Q: The target is the J domain of the chaperone DnaJ from Jannaschia sp., and the binder is an antibody Fv.

Target: DYYEVLGVSKGASADEIKKGFRTKAKELHPDRNADNPEAESQFKEANEAYDVLKDADKKAAYDRFG

Starting design: VH: QVQLVQSGAEVKKPGSSVKVSCKASGYTFTNRYMSWVRQAPGQGLEWIGGINPKSGNTNYNAKFQGRVTITVDKSTTTAYMELSSLRSEDTAVYFCARGLASGGPSALSVWGQGTTVTVSS VL: DIQMTQSPSSLSASVGDRVTITCKASQSIKNYLAWYQQKPGKAPKFLIYAEVVLNSGVPDRFSGSGSGTDFTLTISSLQPEDFATYFCQQDYSSPLTFGQGTKLEIK

Structure prediction before any mutation:
């Protein structure tokens, strides 16, 4: 669930989604987690979630089809 | 403190080879992909290739395939880039740079100081 | 290979100006886009990846936006230390490719 990945609710505004992504990206950034390969994969997952949820059309499609 | 320290400047003749070293410290060397990038005088940045230090797997820009070899020595936490059959257009500053990803090429968060390679007859 | 094209190639501006630099990819790279600052004789300095400033040494006046093919770096109030060359770079696919650079000069 992309909303869960970003730590935001399904009703989150565009601004809340952006802030959620920036918070997650900062927590998971590989340079802050040098010895944690799980952080690298979670960072990529957060990046993918944000790419979908930041775009109104992609977000609408995701909300409809999962 | 993460640091990448490169070997000194080189002056080479056409047709010869150069091997540049990049000593890494301040992090677990095998946990981050290492890339090499060059910049000809007054020009932009060009990715040469890189290596996953854990596996030894390499990726090369096709432009350099056949002339470049990238290696690591895990015991000294040092990466090497060797470029053969040098020509004048290979004159550039060569950088090593540590990527954000562990297994493949990625954005480059930490850079070495650069090594000037001059190819002249 | 994915081509990265920056606009403008050079730009003259005054301290205090708001400056925007654009980067276009030849195909979608989603949000896999980095920005670097380079001063003469120095290695590039990593600024932004995927719209996020993660390096504590990067001032708040720097921000990034965009996805797909069109990306923007913004400096909200230009300072004397910001005069440099800026590069974008995609890491969506191999080979990694950089824009040709944008030189930001004092007007």
């Amino acid at each position: 669930d992309y909303y869960e990945v970003l730590g935001v609710s399904k009703g989150a505004s565009a601004d809340e989604i952006k802030k959620g992504f920036r918070t997650k990206a900062k927590e998971l950034h590989p340079d802050r987690n040098a010895d944690n390969p799980e952080a690298e994969s979670q960072f990529k997952e957060a990046n993918e979630a944000y790419d979908v949820l930041k775009d109104a059309d992609k977000k609408a499609a995701y909300d409809r089809f999962g | 403190q993460v640091q990448l320290v490169q070997s000194g400047a080189e002056v080479k003749k056409p047709g010869s080879s150069v091997k540049v070293s990049c000593k890494a410290s301040g992090y677990t060397f095998t946990n981050r992909y290492m890339s090499w990038v060059r910049q000809a005088p007054g020009q932009g940045l060009e990715w040469i290739g890189g290596i996953n230090p854990k596996s030894g797997n390499t990726n090369y820009n096709a432009k350099f395939q056949g002339r470049v070899t990238i290696t690591v020595d895990k015991s000294t936490t040092t990466a090497y880039m060797e470029l053969s059959s040098l020509r004048s257009e290979d004159t550039a500053v060569y950088f090593c740079a540590r990527g954000l990803a562990s297994g493949g090429p990625s954005a480059l968060s930490v850079w070495g100081q650069g090594t000037t390679v001059t190819v002249s007859s | 290979d994915i081509q990265m094209t920056q606009s403008p190639s050079s730009l003259s501006a005054s301290v205090g100006d708001r400056v925007t630099i654009t980067c276009k990819a030849s195909q979608s790279i989603k949000n896999y886009l980095a920005w670097y600052q380079q001063k003469p004789g120095k290695a590039p300095k990593f600024l932004i990846y995927a719209e996020v400033v993660l390096n504590s040494g990067v001032p708040d006046r720097f921000s990034g936006s965009g996805s797909g093919t069109d990306f923007t770096l913004t400096i909200s109030s230009l300072q004397p230390e910001d005069f440099a060359t800026y590069f974008c770079q995609q890491d969506y696919s191999s080979p990694l490719t950089f824009g040709q650079g944008t030189k930001l000069e004092i007007k």

How does this design sit?

A: Every structure and outcome here is a model's prediction, plausible but unmeasured. Binder residues carry H: or L: for the heavy or light chain, target residues have no prefix, and numbering is sequential along each chain.

The heavy chain meets P30, A34, D35 and E40, with a salt bridge from H:R98 to D31. The light chain lays CDR-L2 against F21, R22 and F43, while CDR-L1 makes polar contacts with N47 and E48. Each mutant is compared with its parent, the best design so far.

Q: What does H:S109Y + L:K30R + L:L54V do?

A: In the parent, H:S109 hydrogen-bonds to D31, L:K30 pairs with E48 and touches D51, and L:L54 rests against A25, K26, H29 and F43. The mutant ranks lower. It has no reliable pose, and no single mutation can be blamed.

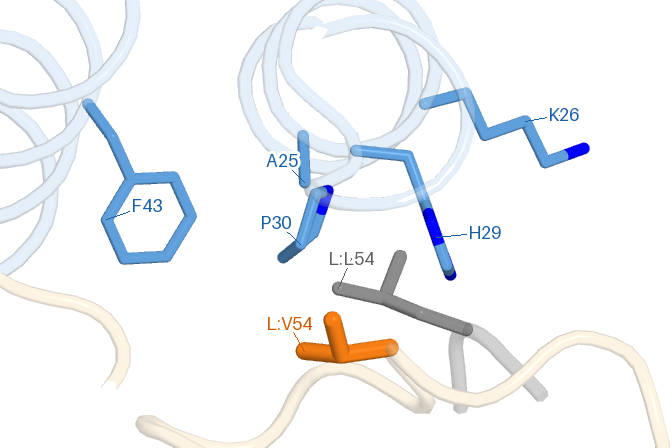
L:L54V near A25, K26, H29 and F43, with the old side chain gray, the new one orange and target residues blue. Dashes in these pictures mark polar contacts in a single prediction; the text counts only contacts that most of the models share.

Q: And L:N31R?

A: This CDR-L1 asparagine hydrogen-bonds to the backbone and side chain of N47. Predicted affinity is lower with arginine. The model cannot place this mutant confidently, but arginine may be too long to reproduce those bonds.

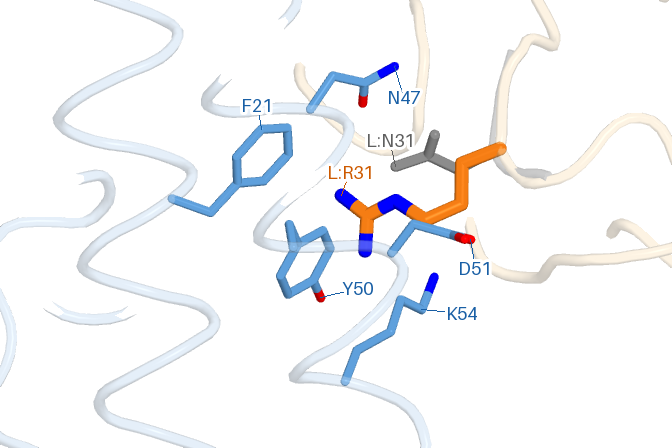
L:N31R laid onto the parent's pose, near N47, Y50, D51 and K54.

Q: What about H:A101W?

A: The alanine, in CDR-H3, only grazes E40. The mutant is a far better predicted binder and becomes the parent. Tryptophan lies against P30, A39, E40 and F43. Covering the proline and phenylalanine rings probably buries enough nonpolar surface to outweigh the hydrogen bonds lost elsewhere, to D35 and E40.

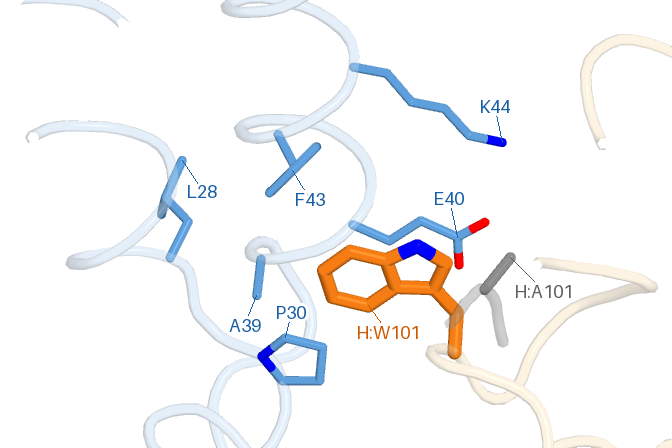
H:A101W with P30, A39, E40 and F43.

Q: How does L:Y32I fare?

A: In the current parent, this CDR-L1 tyrosine leans on N47. The ranking hardly moves, so tyrosine stays. Isoleucine only brushes N47, but L:N31 gains a hydrogen bond to K54 and L:A50 meets F43, which may compensate.

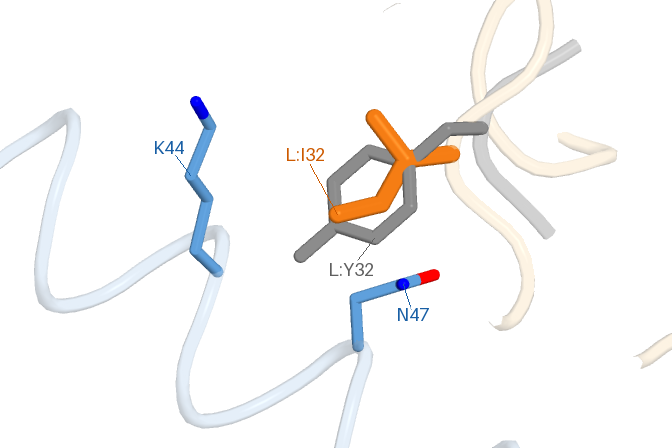
L:Y32I beside K44 and N47.

Q: And L:D91E?

A: This CDR-L3 aspartate has no lasting contact with the target. Predicted affinity is about the same, and the parent stands. Glutamate keeps the charge and makes no steady contact either, so the target presumably sees little difference.

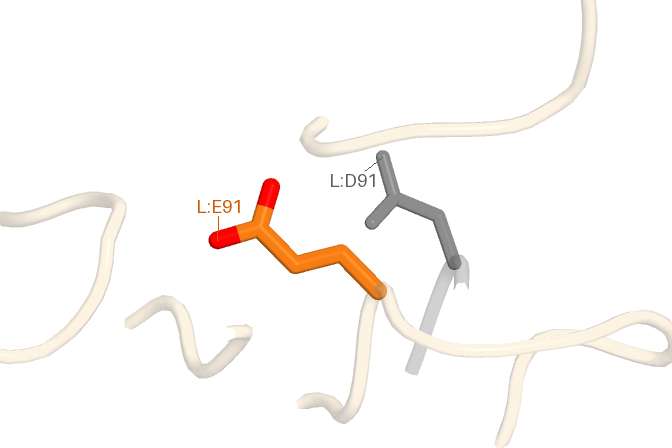
L:D91E, with no target residue near enough to draw.

Q: What happens with H:W101G?

A: The tryptophan covers P30, A39, E40 and F43. With glycine, the design is predicted to bind far worse, and its pose is uncertain. Removing the side chain probably uncovers that patch and may also loosen the loop.

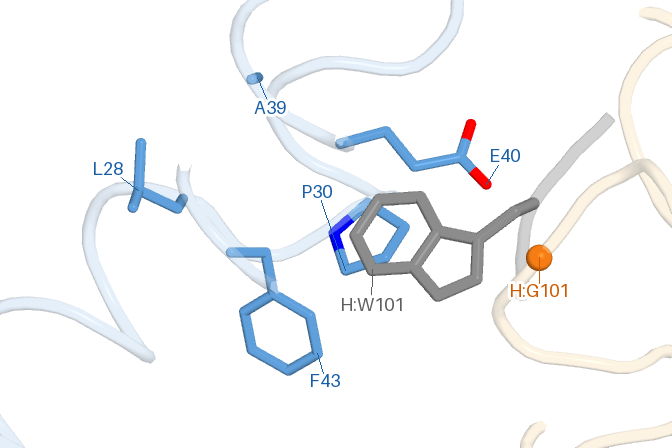
H:W101G with P30, A39, E40 and F43.

Q: What about H:G103S?

A: This CDR-H3 glycine sits just within reach of E40. Serine ranks higher and is carried forward. It hydrogen-bonds to E40, and a small hydroxyl donor next to a carboxylate is the likely source of the gain.

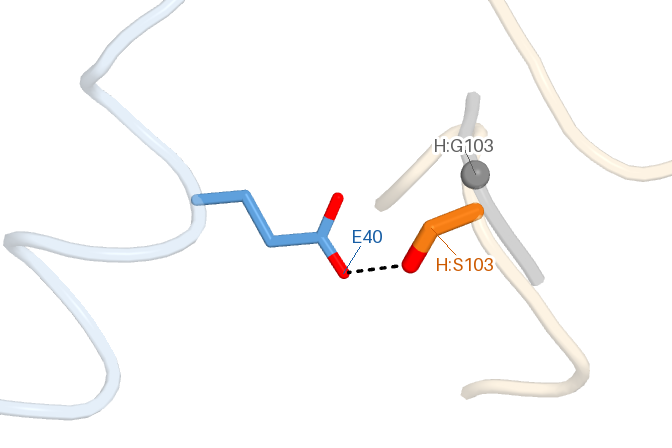
H:G103S beside E40.

Q: And L:E51L?

A: The glutamate, in CDR-L2, rests on Y50, hydrogen-bonds to it and forms a salt bridge with K54. The mutant is predicted to bind better and is the new parent. Leucine scarcely reaches K54, but L:N31 gains hydrogen bonds to K54 and the N47 backbone, plus contact with D51. The benefit may be indirect, with L:N31 settling in once K54 is released.

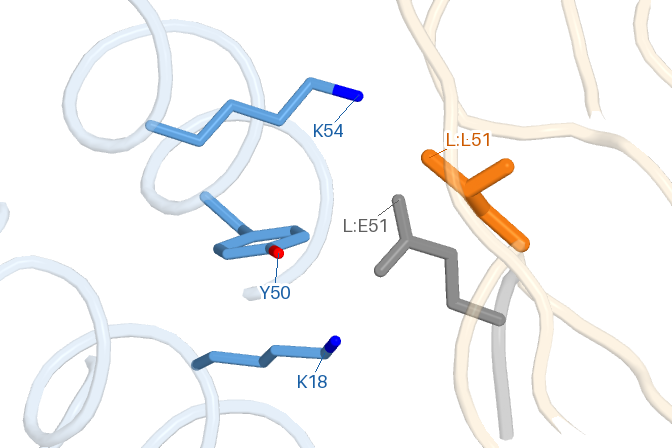
L:E51L with K18, Y50 and K54.

Q: How does L:Y32V compare?

A: The tyrosine still lies against N47. Predicted affinity is far lower with valine, which only skims N47, while L:N31 also loses its packing there. Valine may be too small to support this part of the loop, though the contacts do not fully explain why it differs so much from isoleucine.

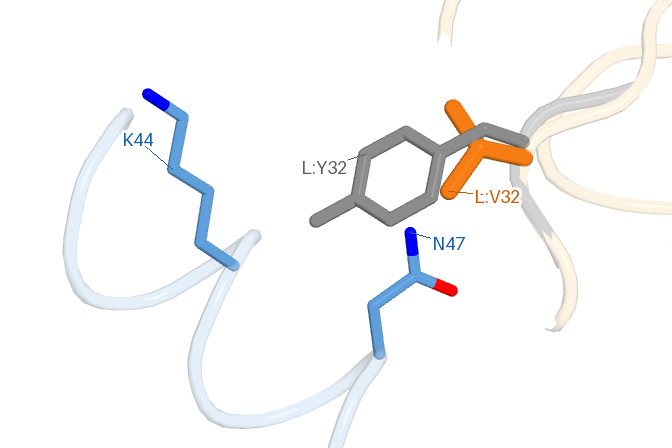
L:Y32V beside K44 and N47.

Q: What does L:V52D do?

A: This CDR-L2 valine nestles among K18, F21, R22 and Y50, and its backbone hydrogen-bonds to R22. The mutant ranks far lower. Aspartate keeps the backbone bond and adds a salt bridge to R22 and a hydrogen bond to Y50, but the packing disappears, and H:L100 and L:N31 lose contacts too. The new polar bonds probably cannot repay the cost of putting a charge where valine meets aromatic rings and the hydrocarbon stems of lysine and arginine.

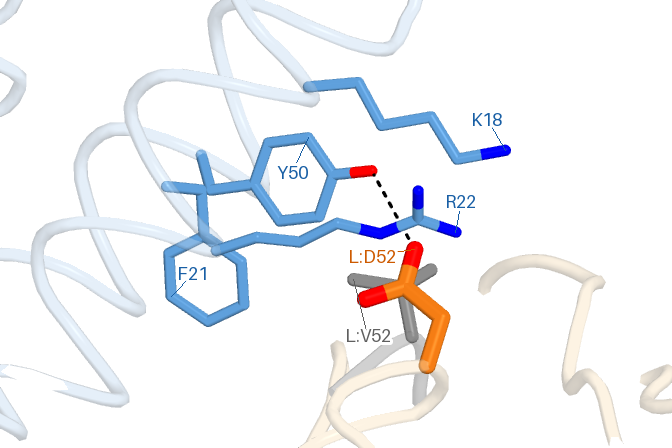
L:V52D among K18, F21, R22 and Y50.

Q: And L:Y32P + L:V52I + L:V53P?

A: L:Y32 touches N47, L:V52 fills the site just described, and L:V53 lies along F21, R22, A25 and K26. This is a far poorer predicted binder, and its pose shifts. L:P32 meets F43 and N47, L:I52 keeps only F21 and R22, and L:P53 loses steady contact. The heavy chain gains contacts from N33 to D35. The prolines may reshape their loops, but the mutations' effects cannot be separated.

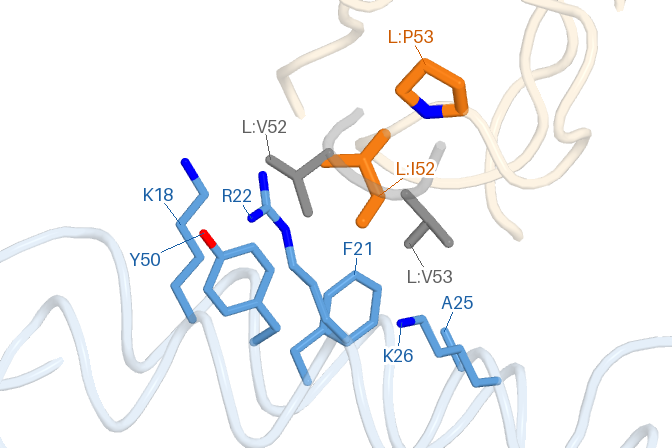
L:V52I + L:V53P with K18, F21, R22, A25, K26 and Y50.

Q: What about H:S102E?

A: This CDR-H3 serine makes only glancing contact with E40. The mutant ranks about level with the parent and is not kept. Glutamate stays just as marginal to E40, which may be why the like charge is tolerated. Elsewhere, L:K30 gains a salt bridge to E48 and L:N31 loses packing against N47.

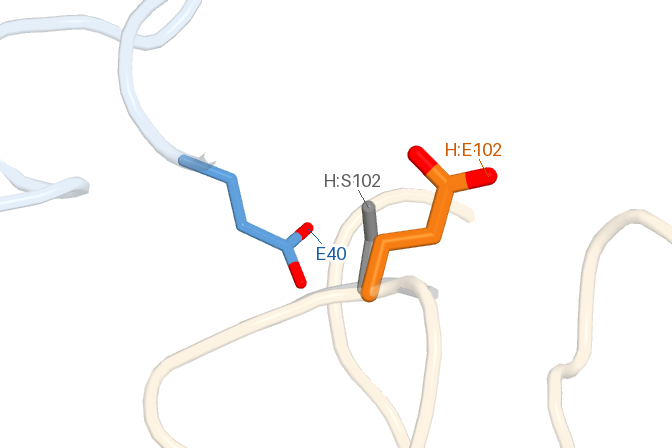
H:S102E beside E40.

Q: How does H:N31G + H:S102Q + H:S109D fare?

A: In this parent, H:N31 of CDR-H1 grazes A34, H:S102 grazes E40, and H:S109 has no steady partner on the target. By the model, the mutant is more likely to bind, and all three mutations are carried forward. H:G31 makes no lasting contact, the H:Q102 backbone hydrogen-bonds to E40, and H:D109 sits near the like-charged D31. The backbone bond may help, but no mutation is isolated, and the neighboring negative charges could be a cost.

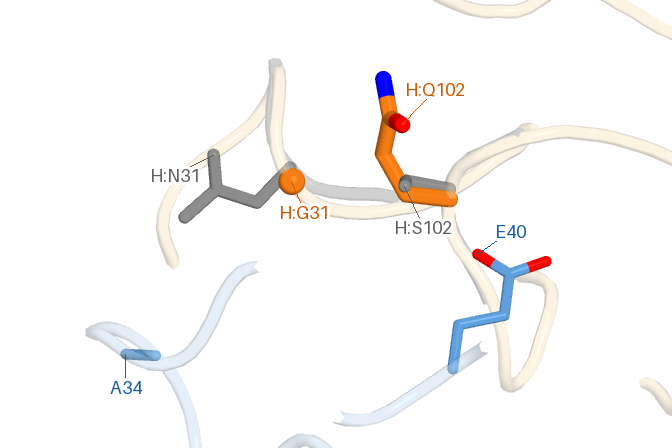
H:S102Q + H:N31G with A34 and E40.

Q: And H:W101N + L:K30R + L:L51E?

A: H:W101 covers P30, E40 and F43, L:K30 pairs with E48 and touches D51, and L:L51 just reaches K54. Predicted affinity is essentially unchanged, so the parent stays. H:N101 keeps only E40, L:R30 keeps only D51, and L:E51 restores the salt bridge to K54, while H:L100 and L:N31 lose contacts. The contacts do not explain why so much loss is tolerated, but tryptophan appears replaceable in this combination.

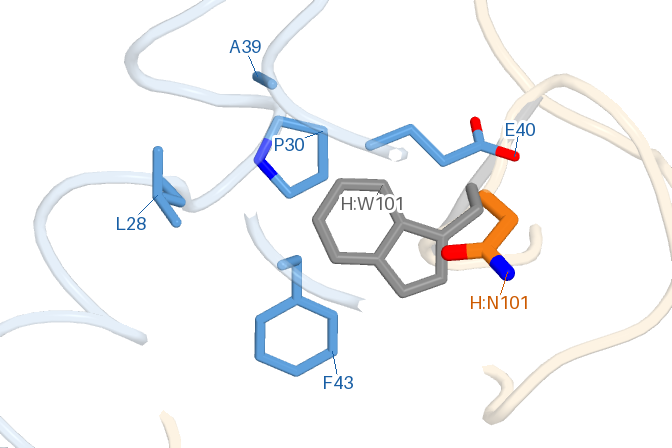
H:W101N with P30, A39, E40 and F43.

Q: What happens with L:D91Y?

A: The aspartate still has no steady target contact. Tyrosine gives a poorer predicted binder. It makes no lasting contact itself, yet H:L100 leaves H29, and the backbones of H:Q102 and H:S103 lose their bonds to E40. The bulky ring may disturb CDR-H3 in a way glutamate does not.

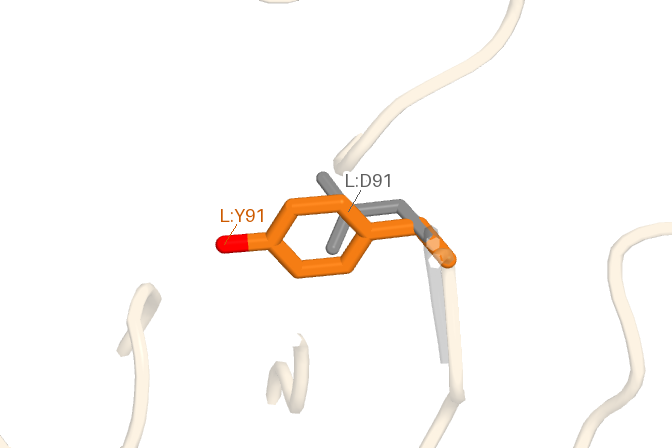
L:D91Y, with no target residue near enough to draw.

Q: And L:V52W?

A: Valine sits among K18, F21, R22 and Y50, with its backbone bonded to R22. The mutant is predicted to bind far worse. Tryptophan touches the same residues, but the backbone bond is gone and L:V53 comes away from R22 and K26. The large ring probably props the loop off the helix.

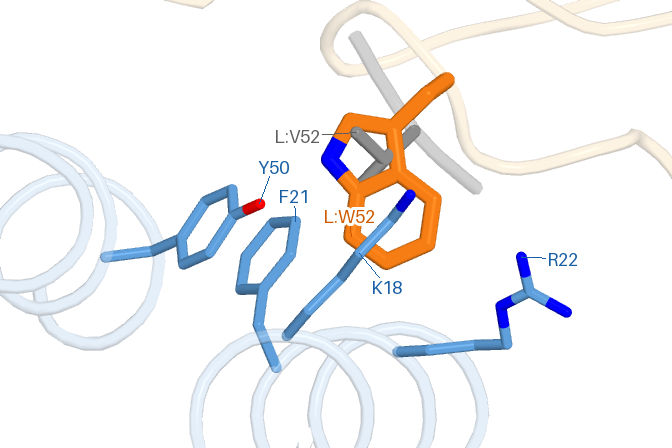
L:V52W among K18, F21, R22 and Y50.

Q: Which design ranks highest overall?

A: The one carrying H:N31G + H:A101W + H:S102Q + H:G103S + H:S109D + L:E51L. Its predicted affinity is far higher than the starting design's, and its interface is modelled with confidence.

Final design: VH: QVQLVQSGAEVKKPGSSVKVSCKASGYTFTGRYMSWVRQAPGQGLEWIGGINPKSGNTNYNAKFQGRVTITVDKSTTTAYMELSSLRSEDTAVYFCARGLWQSGPSALDVWGQGTTVTVSS VL: DIQMTQSPSSLSASVGDRVTITCKASQSIKNYLAWYQQKPGKAPKFLIYALVVLNSGVPDRFSGSGSGTDFTLTISSLQPEDFATYFCQQDYSSPLTFGQGTKLEIK

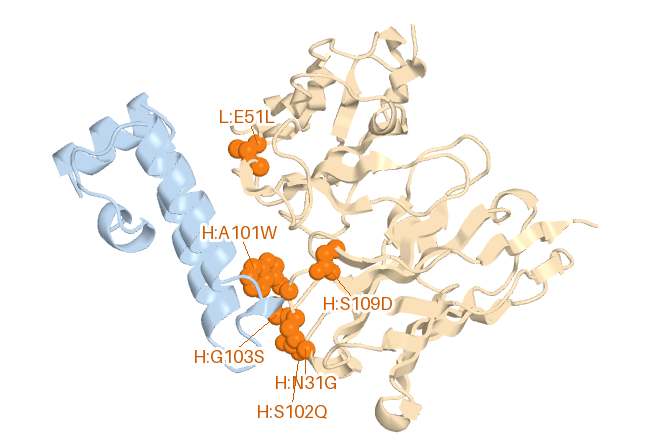
The whole final complex, with the target pale blue, the binder pale orange and side chains that differ from the start as orange spheres.

Q: What does this target want from a binder?

A: The predictions favor nonpolar cover over P30, F43 and F21, edged with polar bonds. On the heavy chain, that means H:L100 against H29 and P30, and H:W101 against P30 and F43, although asparagine is tolerated there in one combination. H:S103 and the adjoining backbone donate hydrogen bonds to E40, while H:R32 and H:R98 offer positive charge to D31.

On the light chain, they favor compact hydrophobic residues, L:V52 and L:V53, against the helix bearing F21 and R22. The short amide of L:N31 links N47 and K54, L:K30 pairs with E48, and L:Y32 rests on N47, where isoleucine does about as well. L:L51 is preferred to glutamate despite giving up a salt bridge.

They argue against alanine or glycine in place of H:W101, negative charge or great bulk at L:V52, arginine at L:N31, valine at L:Y32 and a large ring at L:D91. Prolines in the light chain's contact loops are also suspect, though they appear only in a combined mutant.